# A helical minibinder on an HxlR-type helix-turn-helix protein

The surface covered by this binder ran from a set of helices rich in arginine and lysine, across neighbouring strands, to a proline-rich loop. It belonged to an HTH hxlR-type domain-containing protein from Bacteroidota. Nothing was tested at the bench: all structures and effects on binding were computed.

Target sequence: MKSTTPENTKEKTDCAVTFCMAQIGGKWKPIILFRISKGTNRFTGLLKEISGINRQMLSKQLKELEKSGILERKLFPEIPPRVEYSLTPFGKSLLSVIQSMNRWGIKHQTKKKTKSAQSTNQLPLFD

Starting binder, 80 residues: GLKEAKKELRKLGYEFALKNEGSEVVDDVYYLVTVIADDEEVSLEDIEFAEMMLEYAKERNIPKAEEALKVIRKIKKLLQ

The two are predicted to dock like this:
């Protein structure tokens, strides 16, 4: 049953994939979430593990994921002081989506191995 | 003013990160500095943590740490 309110500026709703893309769309966000889910929870680790990303872009992506409520930043005032990122409950709810992307990629990149050297350095842009 | 201080902080954060590649503390500082410089509302918690991280970096003679610390403190004062 459609219970749309007049206060929603987007009265016409595309499919629910549109909402998902608003959360994790773009070249980097699914990759970042995947790495965080596997235990890489520091800026330096993410920068090292995600090929092709630079500090400026990683910072932008992490800020957006934080603002969307997917990630939270944890501050540890120890010596040396550090910052860690973790998935919120909302962020954890996206893990099955991210893992489906990974499974699909694994299944189909094997079929495309003859072209892997030229096409794998840059993922499709979803901005 | 505040906008000028934030712009200066952003430049210093970038220079800080470039001069000191590969350090976890440096990268954490870089991120936190960009949060402070870019967000319209700046949390006191973020400023105080950045201050602590930059004090640590200054004690280790990391280039640009003292300059960035001065700008962080200026922003803190302006936000009152």
């Amino acid at each position: 049953m459609k219970s749309t309110t007049p206060e929603n500026t987007k009265e016409k709703t595309d499919c629910a994939v549109t909402f998902c893309m608003a959360q994790i769309g773009g070249k980097w966000k699914p990759i970042i979430l995947f790495r965080i889910s596997k235990g890489t929870n520091r800026f330096t680790g993410l920068l090292k593990e995600i090929s092709g990303i630079n500090r400026q872009m990683l910072s932008k992506q992490l800020k957006e994921l934080e603002k969307s409520g997917i990630l939270e930043r944890k501050l540890f005032p120890e010596i040396p002081p550090r910052v860690e990122y973790s998935l919120t409950p909302f962020g954890k709810s996206l893990l099955s989506v991210i893992q489906s992307m990974n499974r699909w990629g694994i299944k189909h990149q094997t079929k495309k191995k003859t072209k892997s050297a030229q096409s794998t350095n840059q993922l499709p842009l979803f901005d | 003013g505040l906008k000028e201080a934030k712009k200066e902080l952003r430049k210093l954060g970038y220079e800080f990160a470039l001069k000191n590649e590969g350090s976890e503390v440096v990268d954490d500082v870089y991120y936190l500095v960009t949060v402070i410089a870019d967000d319209e509302e700046v949390s006191l918690e973020d400023i105080e943590f950045a201050e602590m991280m930059l004090e640590y970096a200054k004690e280790r003679n990391i280039p640009k740490a003292e300059e960035a610390l001065k700008v962080i403190r200026k922003i803190k004062k302006l936000l009152q």

In the starting model, binder helix 2 lay against the target's helices, placing Y31 among target F43, L62 and Y85 and pairing acidic side chains with target R42, R55 and K63. Binder helix 3 covered the target's strands and loop from R73 to V83. Each variant was made from, and compared with, the best design up to that point, called the incumbent.

## The proline-rich loop and its flanking strands

F49->I, in binder helix 3, was predicted to be strongly deleterious. The phenylalanine had rested against target L75, F76, P77, P81, R82 and V83, whereas the isoleucine variant could not be placed reliably on the target. A shorter, beta-branched side chain probably could not cover this broad patch as the flat ring did.

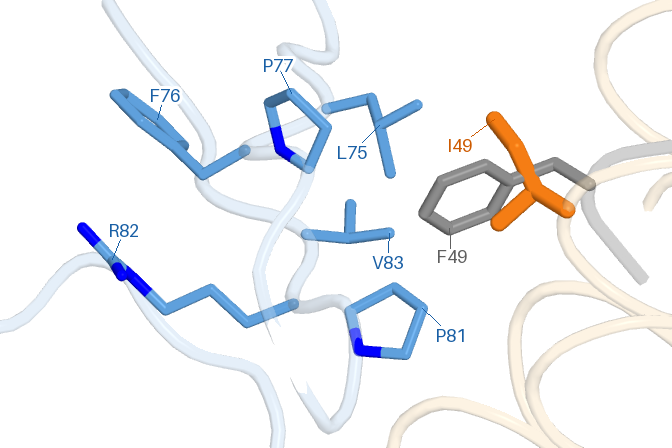
F49->I near target L75, F76, P77 and P81, with the old side chain gray, the new one orange and target residues blue. Here and below, any dashes link polar atoms that lie close in one sampled model; the text follows the consensus of the predictions, so the two can differ.

With V25->A/D27->F/Y56->L, predicted affinity was far lower. In binder helix 2, V25 had only grazed target P80 and P81, while D27 had formed a hydrogen bond to target T44 and a salt bridge with R55. Binder Y56, in helix 3, had covered the same prolines. No dependable complex emerged, and the loss of polar bonds could not be separated from the trimming of nonpolar side chains.

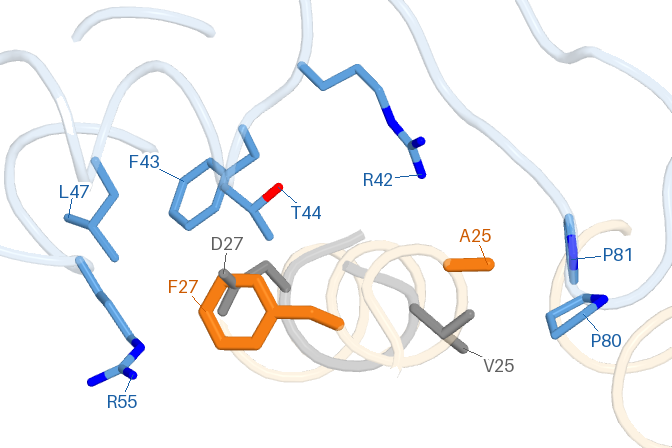
D27->F and V25->A, with target F43, T44, R55, P80 and P81.

V25->F was predicted to strengthen binding, and this variant became the incumbent. Where valine had scarcely reached target P80 and P81, phenylalanine packed against both. Aromatic faces sit well on proline rings, which plausibly explained the gain. Nearby, binder D28 gained contact with target R82 and binder M52 with target P81, while binder F49 lost touch with target V83.

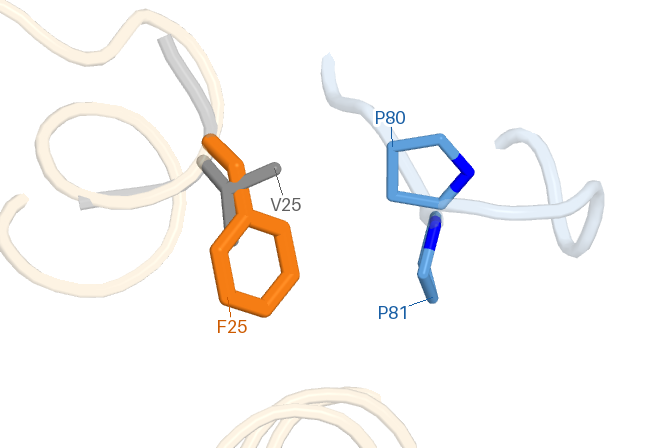
V25->F beside target P80 and P81.

F49->M lowered predicted affinity. Methionine preserved the contacts with target L75, F76, P77 and P81 but gave up R82, and a new backbone hydrogen bond between binder S23 and target T44 did not make up the difference. The flexible chain seemed long enough to span most of the patch, though a poorer match than a rigid ring.

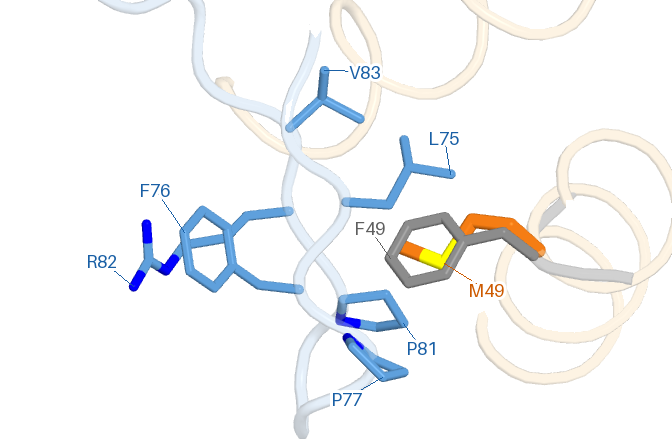
F49->M among target L75, F76, P77, P81 and R82.

F49->I, now made alongside binder F25, was predicted to weaken binding greatly. The ring's contacts from target L75 to R82 gave way to a complex with no trustworthy arrangement. The extra proline packing from F25 apparently could not stand in for them.

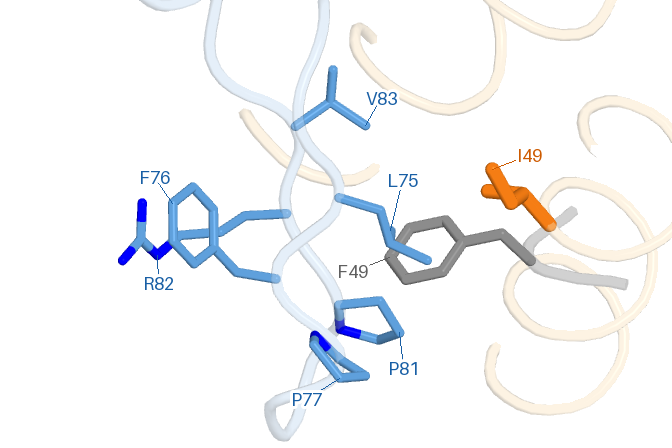
F49->I with target L75, F76, P77, P81 and R82.

The variant E24->Y/T34->W/F49->D was predicted to be severely deleterious. In helix 2, binder E24 had paired with target R42 and binder T34 had hydrogen-bonded to target S59. Both became bulky aromatics, while a carboxylate replaced the ring on the largely nonpolar patch around target L75. The binder had no convincing position afterwards. Burying a charge is costly, but any of these changes could have contributed.

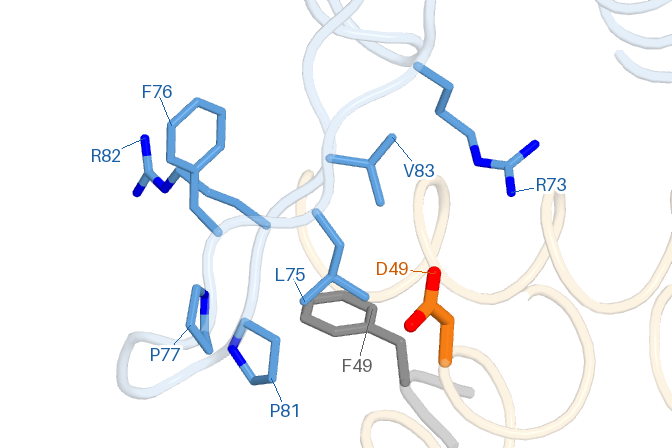
F49->D near target R73, L75, F76, P77 and P81.

Predicted affinity fell sharply with F49->A. Alanine still touched target L75 but no longer reached F76, P77, P81 or R82. Binder D28 also lost its packing against target R82, as did binder E45 against target L75. This suggested that the ring both covered the loop and helped seat the surrounding interface.

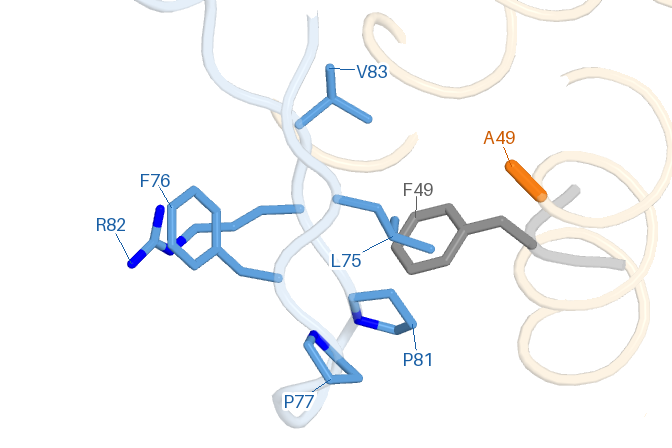
F49->A with target L75, F76, P77, P81 and R82.

A17->L/D27->S/F49->R was predicted to weaken binding by a wide margin. Binder A17, in helix 1, had only brushed target R55. Serine at binder position 27 removed the charge that had paired with that arginine, and arginine at 49 brought positive charge toward a patch bordered by target R73 and R82. Electrostatics may have suffered, but the bound arrangement was too uncertain to tell, and no single change could be blamed.

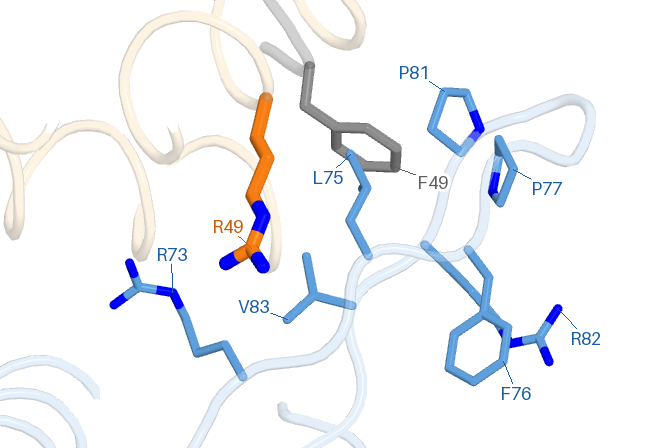
F49->R near target R73, L75, P81 and R82.

## Helix 2 and the target's basic residues

L32->Q, in binder helix 2, was predicted to be neutral and was not kept. Leucine had made only glancing contact with target R73, and glutamine formed a hydrogen bond to it. The new bond perhaps did no more than repay the cost of taking the amide out of water.

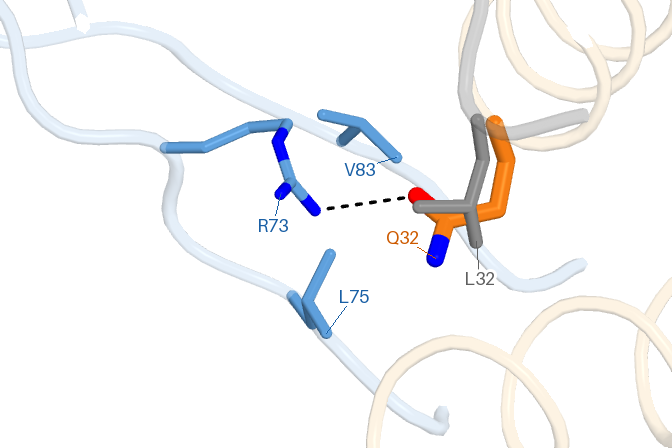
L32->Q beside target R73, L75 and V83.

For A17->Y/E24->L/D28->Q, predicted affinity was much lower. Binder E24 and D28 had both formed salt bridges with target R42, and D28 had also hydrogen-bonded to the backbone of target V83. The variant removed both charges and put a large ring at the position facing target R55. It yielded no reliable complex, possibly because R42 had lost its acidic partners, although the added bulk could also have mattered.

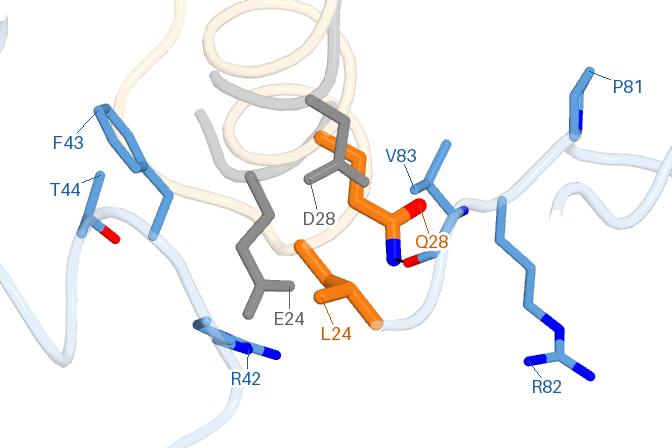
D28->Q and E24->L, with target R42, T44, R82 and V83.

G22->W/E24->Y/Y30->H was predicted to be highly deleterious. Binder G22, in the loop before helix 2, had lain just within reach of target R55, and binder Y30 had leaned on target F43 and R55. The changes replaced a flexible glycine, removed the E24 salt bridge to target R42 and shrank the ring at position 30. Without a credible bound structure, their shares in the loss remained unknown.

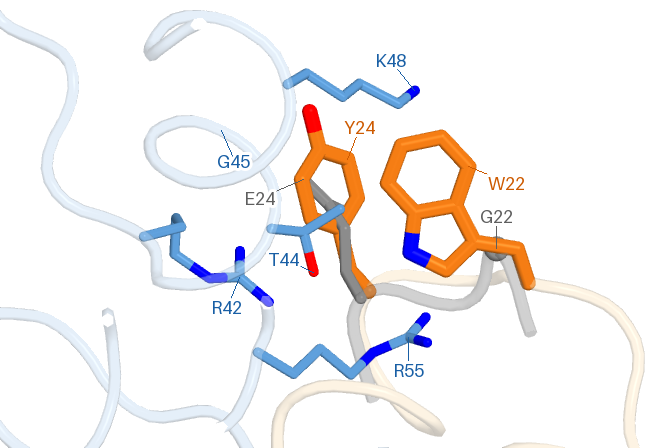
E24->Y and G22->W near target R42, T44, K48 and R55.

Y14->D/L32->M/E41->D was predicted to be beneficial, and all three changes joined F25 in the incumbent. Binder M32 packed against target L75 and V83, where leucine had merely skimmed R73. In helix 1, binder D14 retained little of the tyrosine's contact with target Q56, and binder loop position 41 had no lasting contact before or after. Methionine's reach onto the nonpolar strand surface was an attractive explanation, but no variant isolated it.

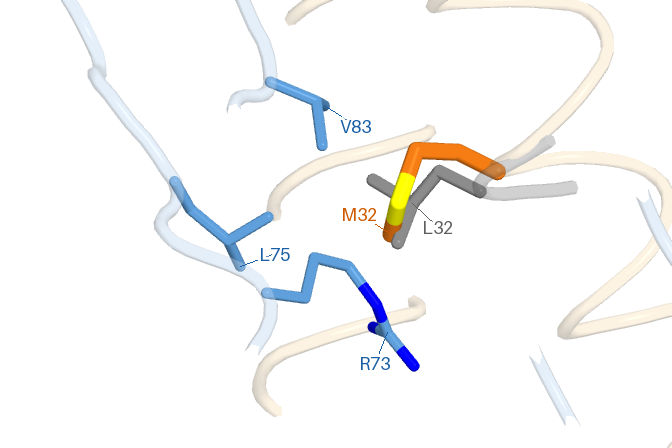
L32->M beside target R73, L75 and V83.

A17->T left predicted affinity essentially unchanged, so alanine stayed. Both side chains lay against target R55, suggesting room for a slightly larger residue there. A backbone hydrogen bond between binder S23 and target T44 appeared, as did contact between binder F49 and target R82, without evident benefit.

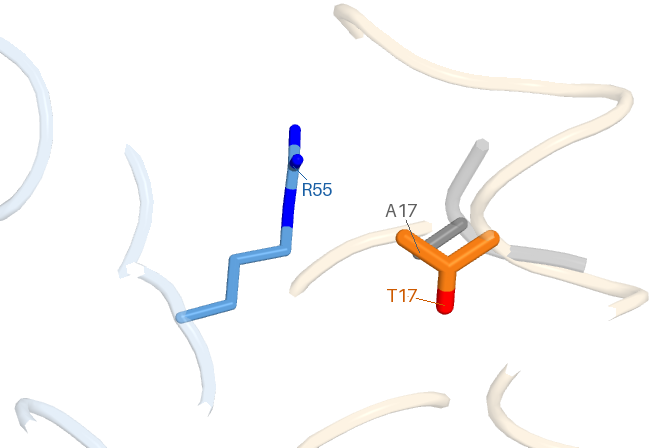
A17->T next to target R55.

D28->W was predicted to weaken binding drastically. The aspartate had combined a salt bridge to target R42, a hydrogen bond to the V83 backbone and packing against R82 and V83. With tryptophan, the model found no well-defined complex. The site probably suited a compact carboxylate, whose charge and fit a large indole could not reproduce.

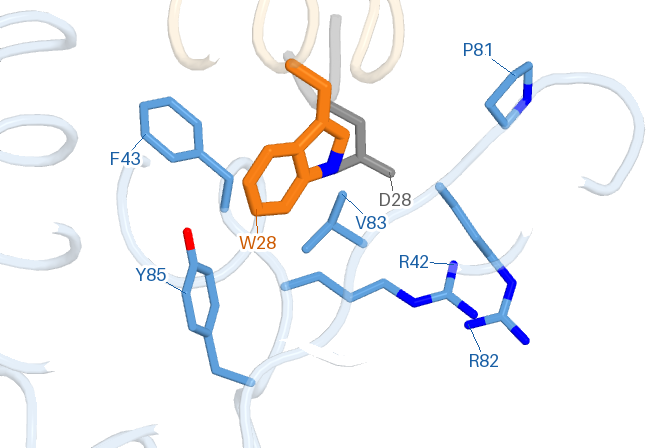
D28->W among target R42, F43, R82, V83 and Y85.

## The rim around target R42, T44 and R73

S23->G/E24->D/L54->F was predicted to be neutral, and the incumbent stood. Binder D24 kept the salt bridge with target R42, and in place of the packing of E24 on target T44, both D24 and the loop residue G23 made backbone hydrogen bonds to that threonine. Position 54, in binder helix 3, made no persistent contact in either form. Binder F49 gained target R82 and V83 while binder F25 lost target P81, so small gains and losses may have cancelled.

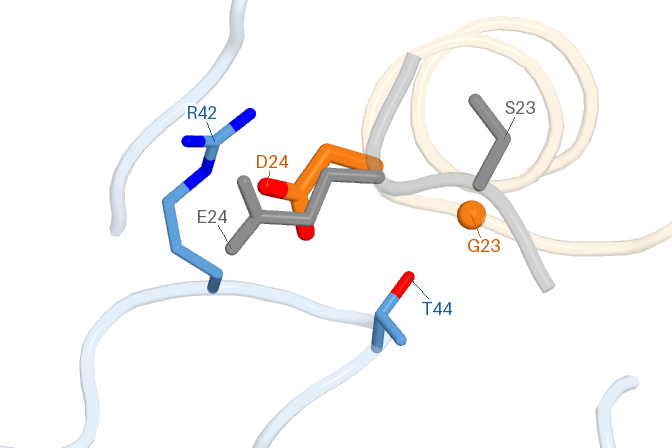
E24->D and S23->G, with target R42 and T44.

Predicted affinity was lower with V35->E, in binder helix 2. Valine had nestled against target K63 and R73. Glutamate formed a salt bridge with R73, but lost the K63 contact and came close to the like charge of target E66. That repulsion and the lost packing likely outweighed the new ion pair.

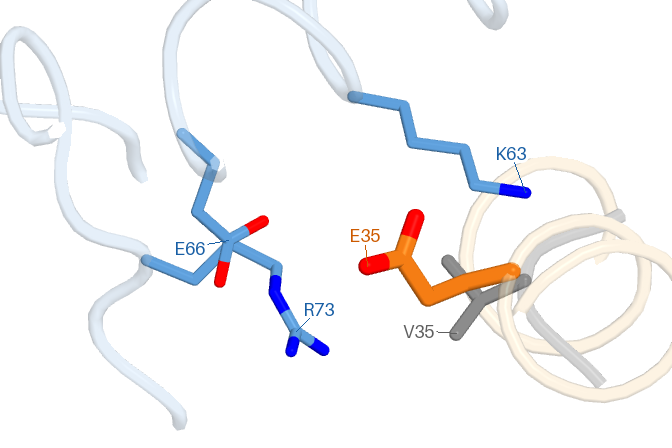
V35->E among target K63, E66 and R73.

E24->D/F25->Y/D46->S was predicted to be deleterious. Binder D24 still paired with target R42 but left T44, and binder Y25 reached target P80 without P81. In helix 3, binder S46 offered target R73 a hydrogen bond in place of a salt bridge. New contacts elsewhere, including binder M32 with target R73, did not compensate. Because D24 had already appeared in a neutral variant, the other changes were the likelier causes, though neither was tried alone.

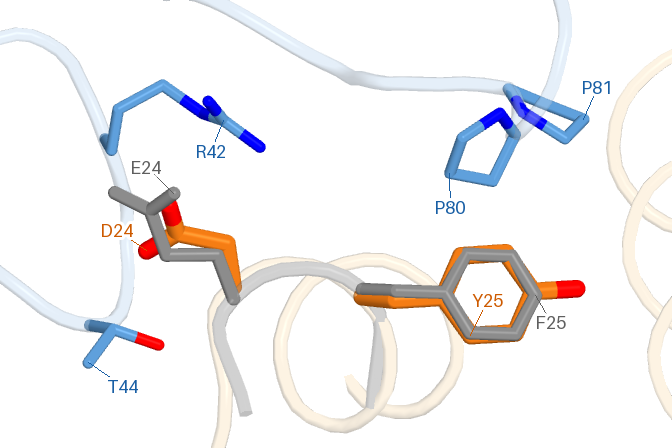
E24->D and F25->Y, with target R42, T44, P80 and P81.

E24->P made no appreciable difference to predicted affinity and was not adopted. Proline gave up the salt bridge with target R42 and kept only faint contact with R42 and T44, while binder F49 regained target R82. The bridge thus seemed dispensable, perhaps because binder D28 still paired with R42 and proline is often tolerated at the start of a helix.

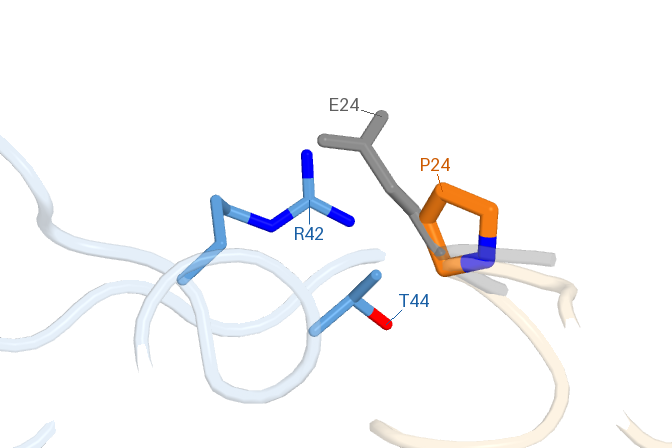
E24->P beside target R42 and T44.

## The whole interface

The best design overall carried Y14->D/V25->F/L32->M/E41->D. Its interface was modelled with confidence, and its predicted affinity was far higher than that of the starting binder.

Final binder: GLKEAKKELRKLGDEFALKNEGSEFVDDVYYMVTVIADDEDVSLEDIEFAEMMLEYAKERNIPKAEEALKVIRKIKKLLQ

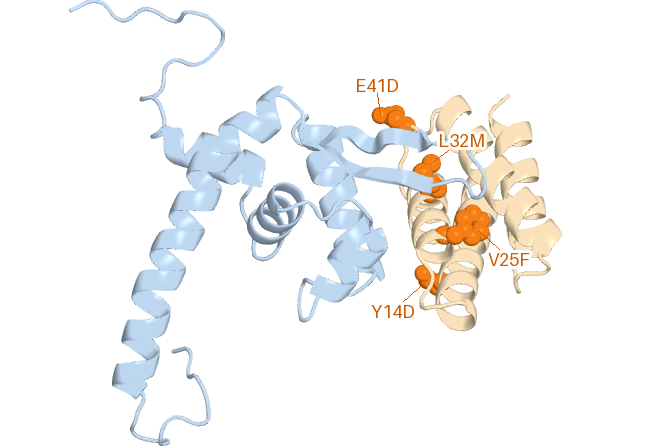
The final complex, with the target pale blue, the binder pale orange and the side chains that differ from the start as orange spheres.

The predictions favored aromatic cover for the target's proline-rich loop: phenylalanine at binder position 49, which outperformed every replacement tried, and phenylalanine at 25, against target P80 and P81. Binder M52, M53 and Y56 completed that cover. Methionine at 32 extended it to target L75 and V83, although it was favored only as part of a combined change.

On the basic surface, the favored design kept binder D28 at target R42 and the V83 backbone. It also kept binder D27 at target R55 and binder D46 at target R73, for which the evidence came from combined changes. Binder Y31 was embedded among the target's helix and strand residues but was never varied. Binder position 17 accepted threonine, and 24 accepted proline.

The predictions argued against a small or beta-branched residue at binder position 49 and, less strongly, against methionine there. Charged residues at 49 appeared only in combinations, which fared very poorly. Also disfavored were a bulky ring at 28 and an acid in place of the nonpolar V35, where a salt bridge to target R73 came with a like charge next to target E66.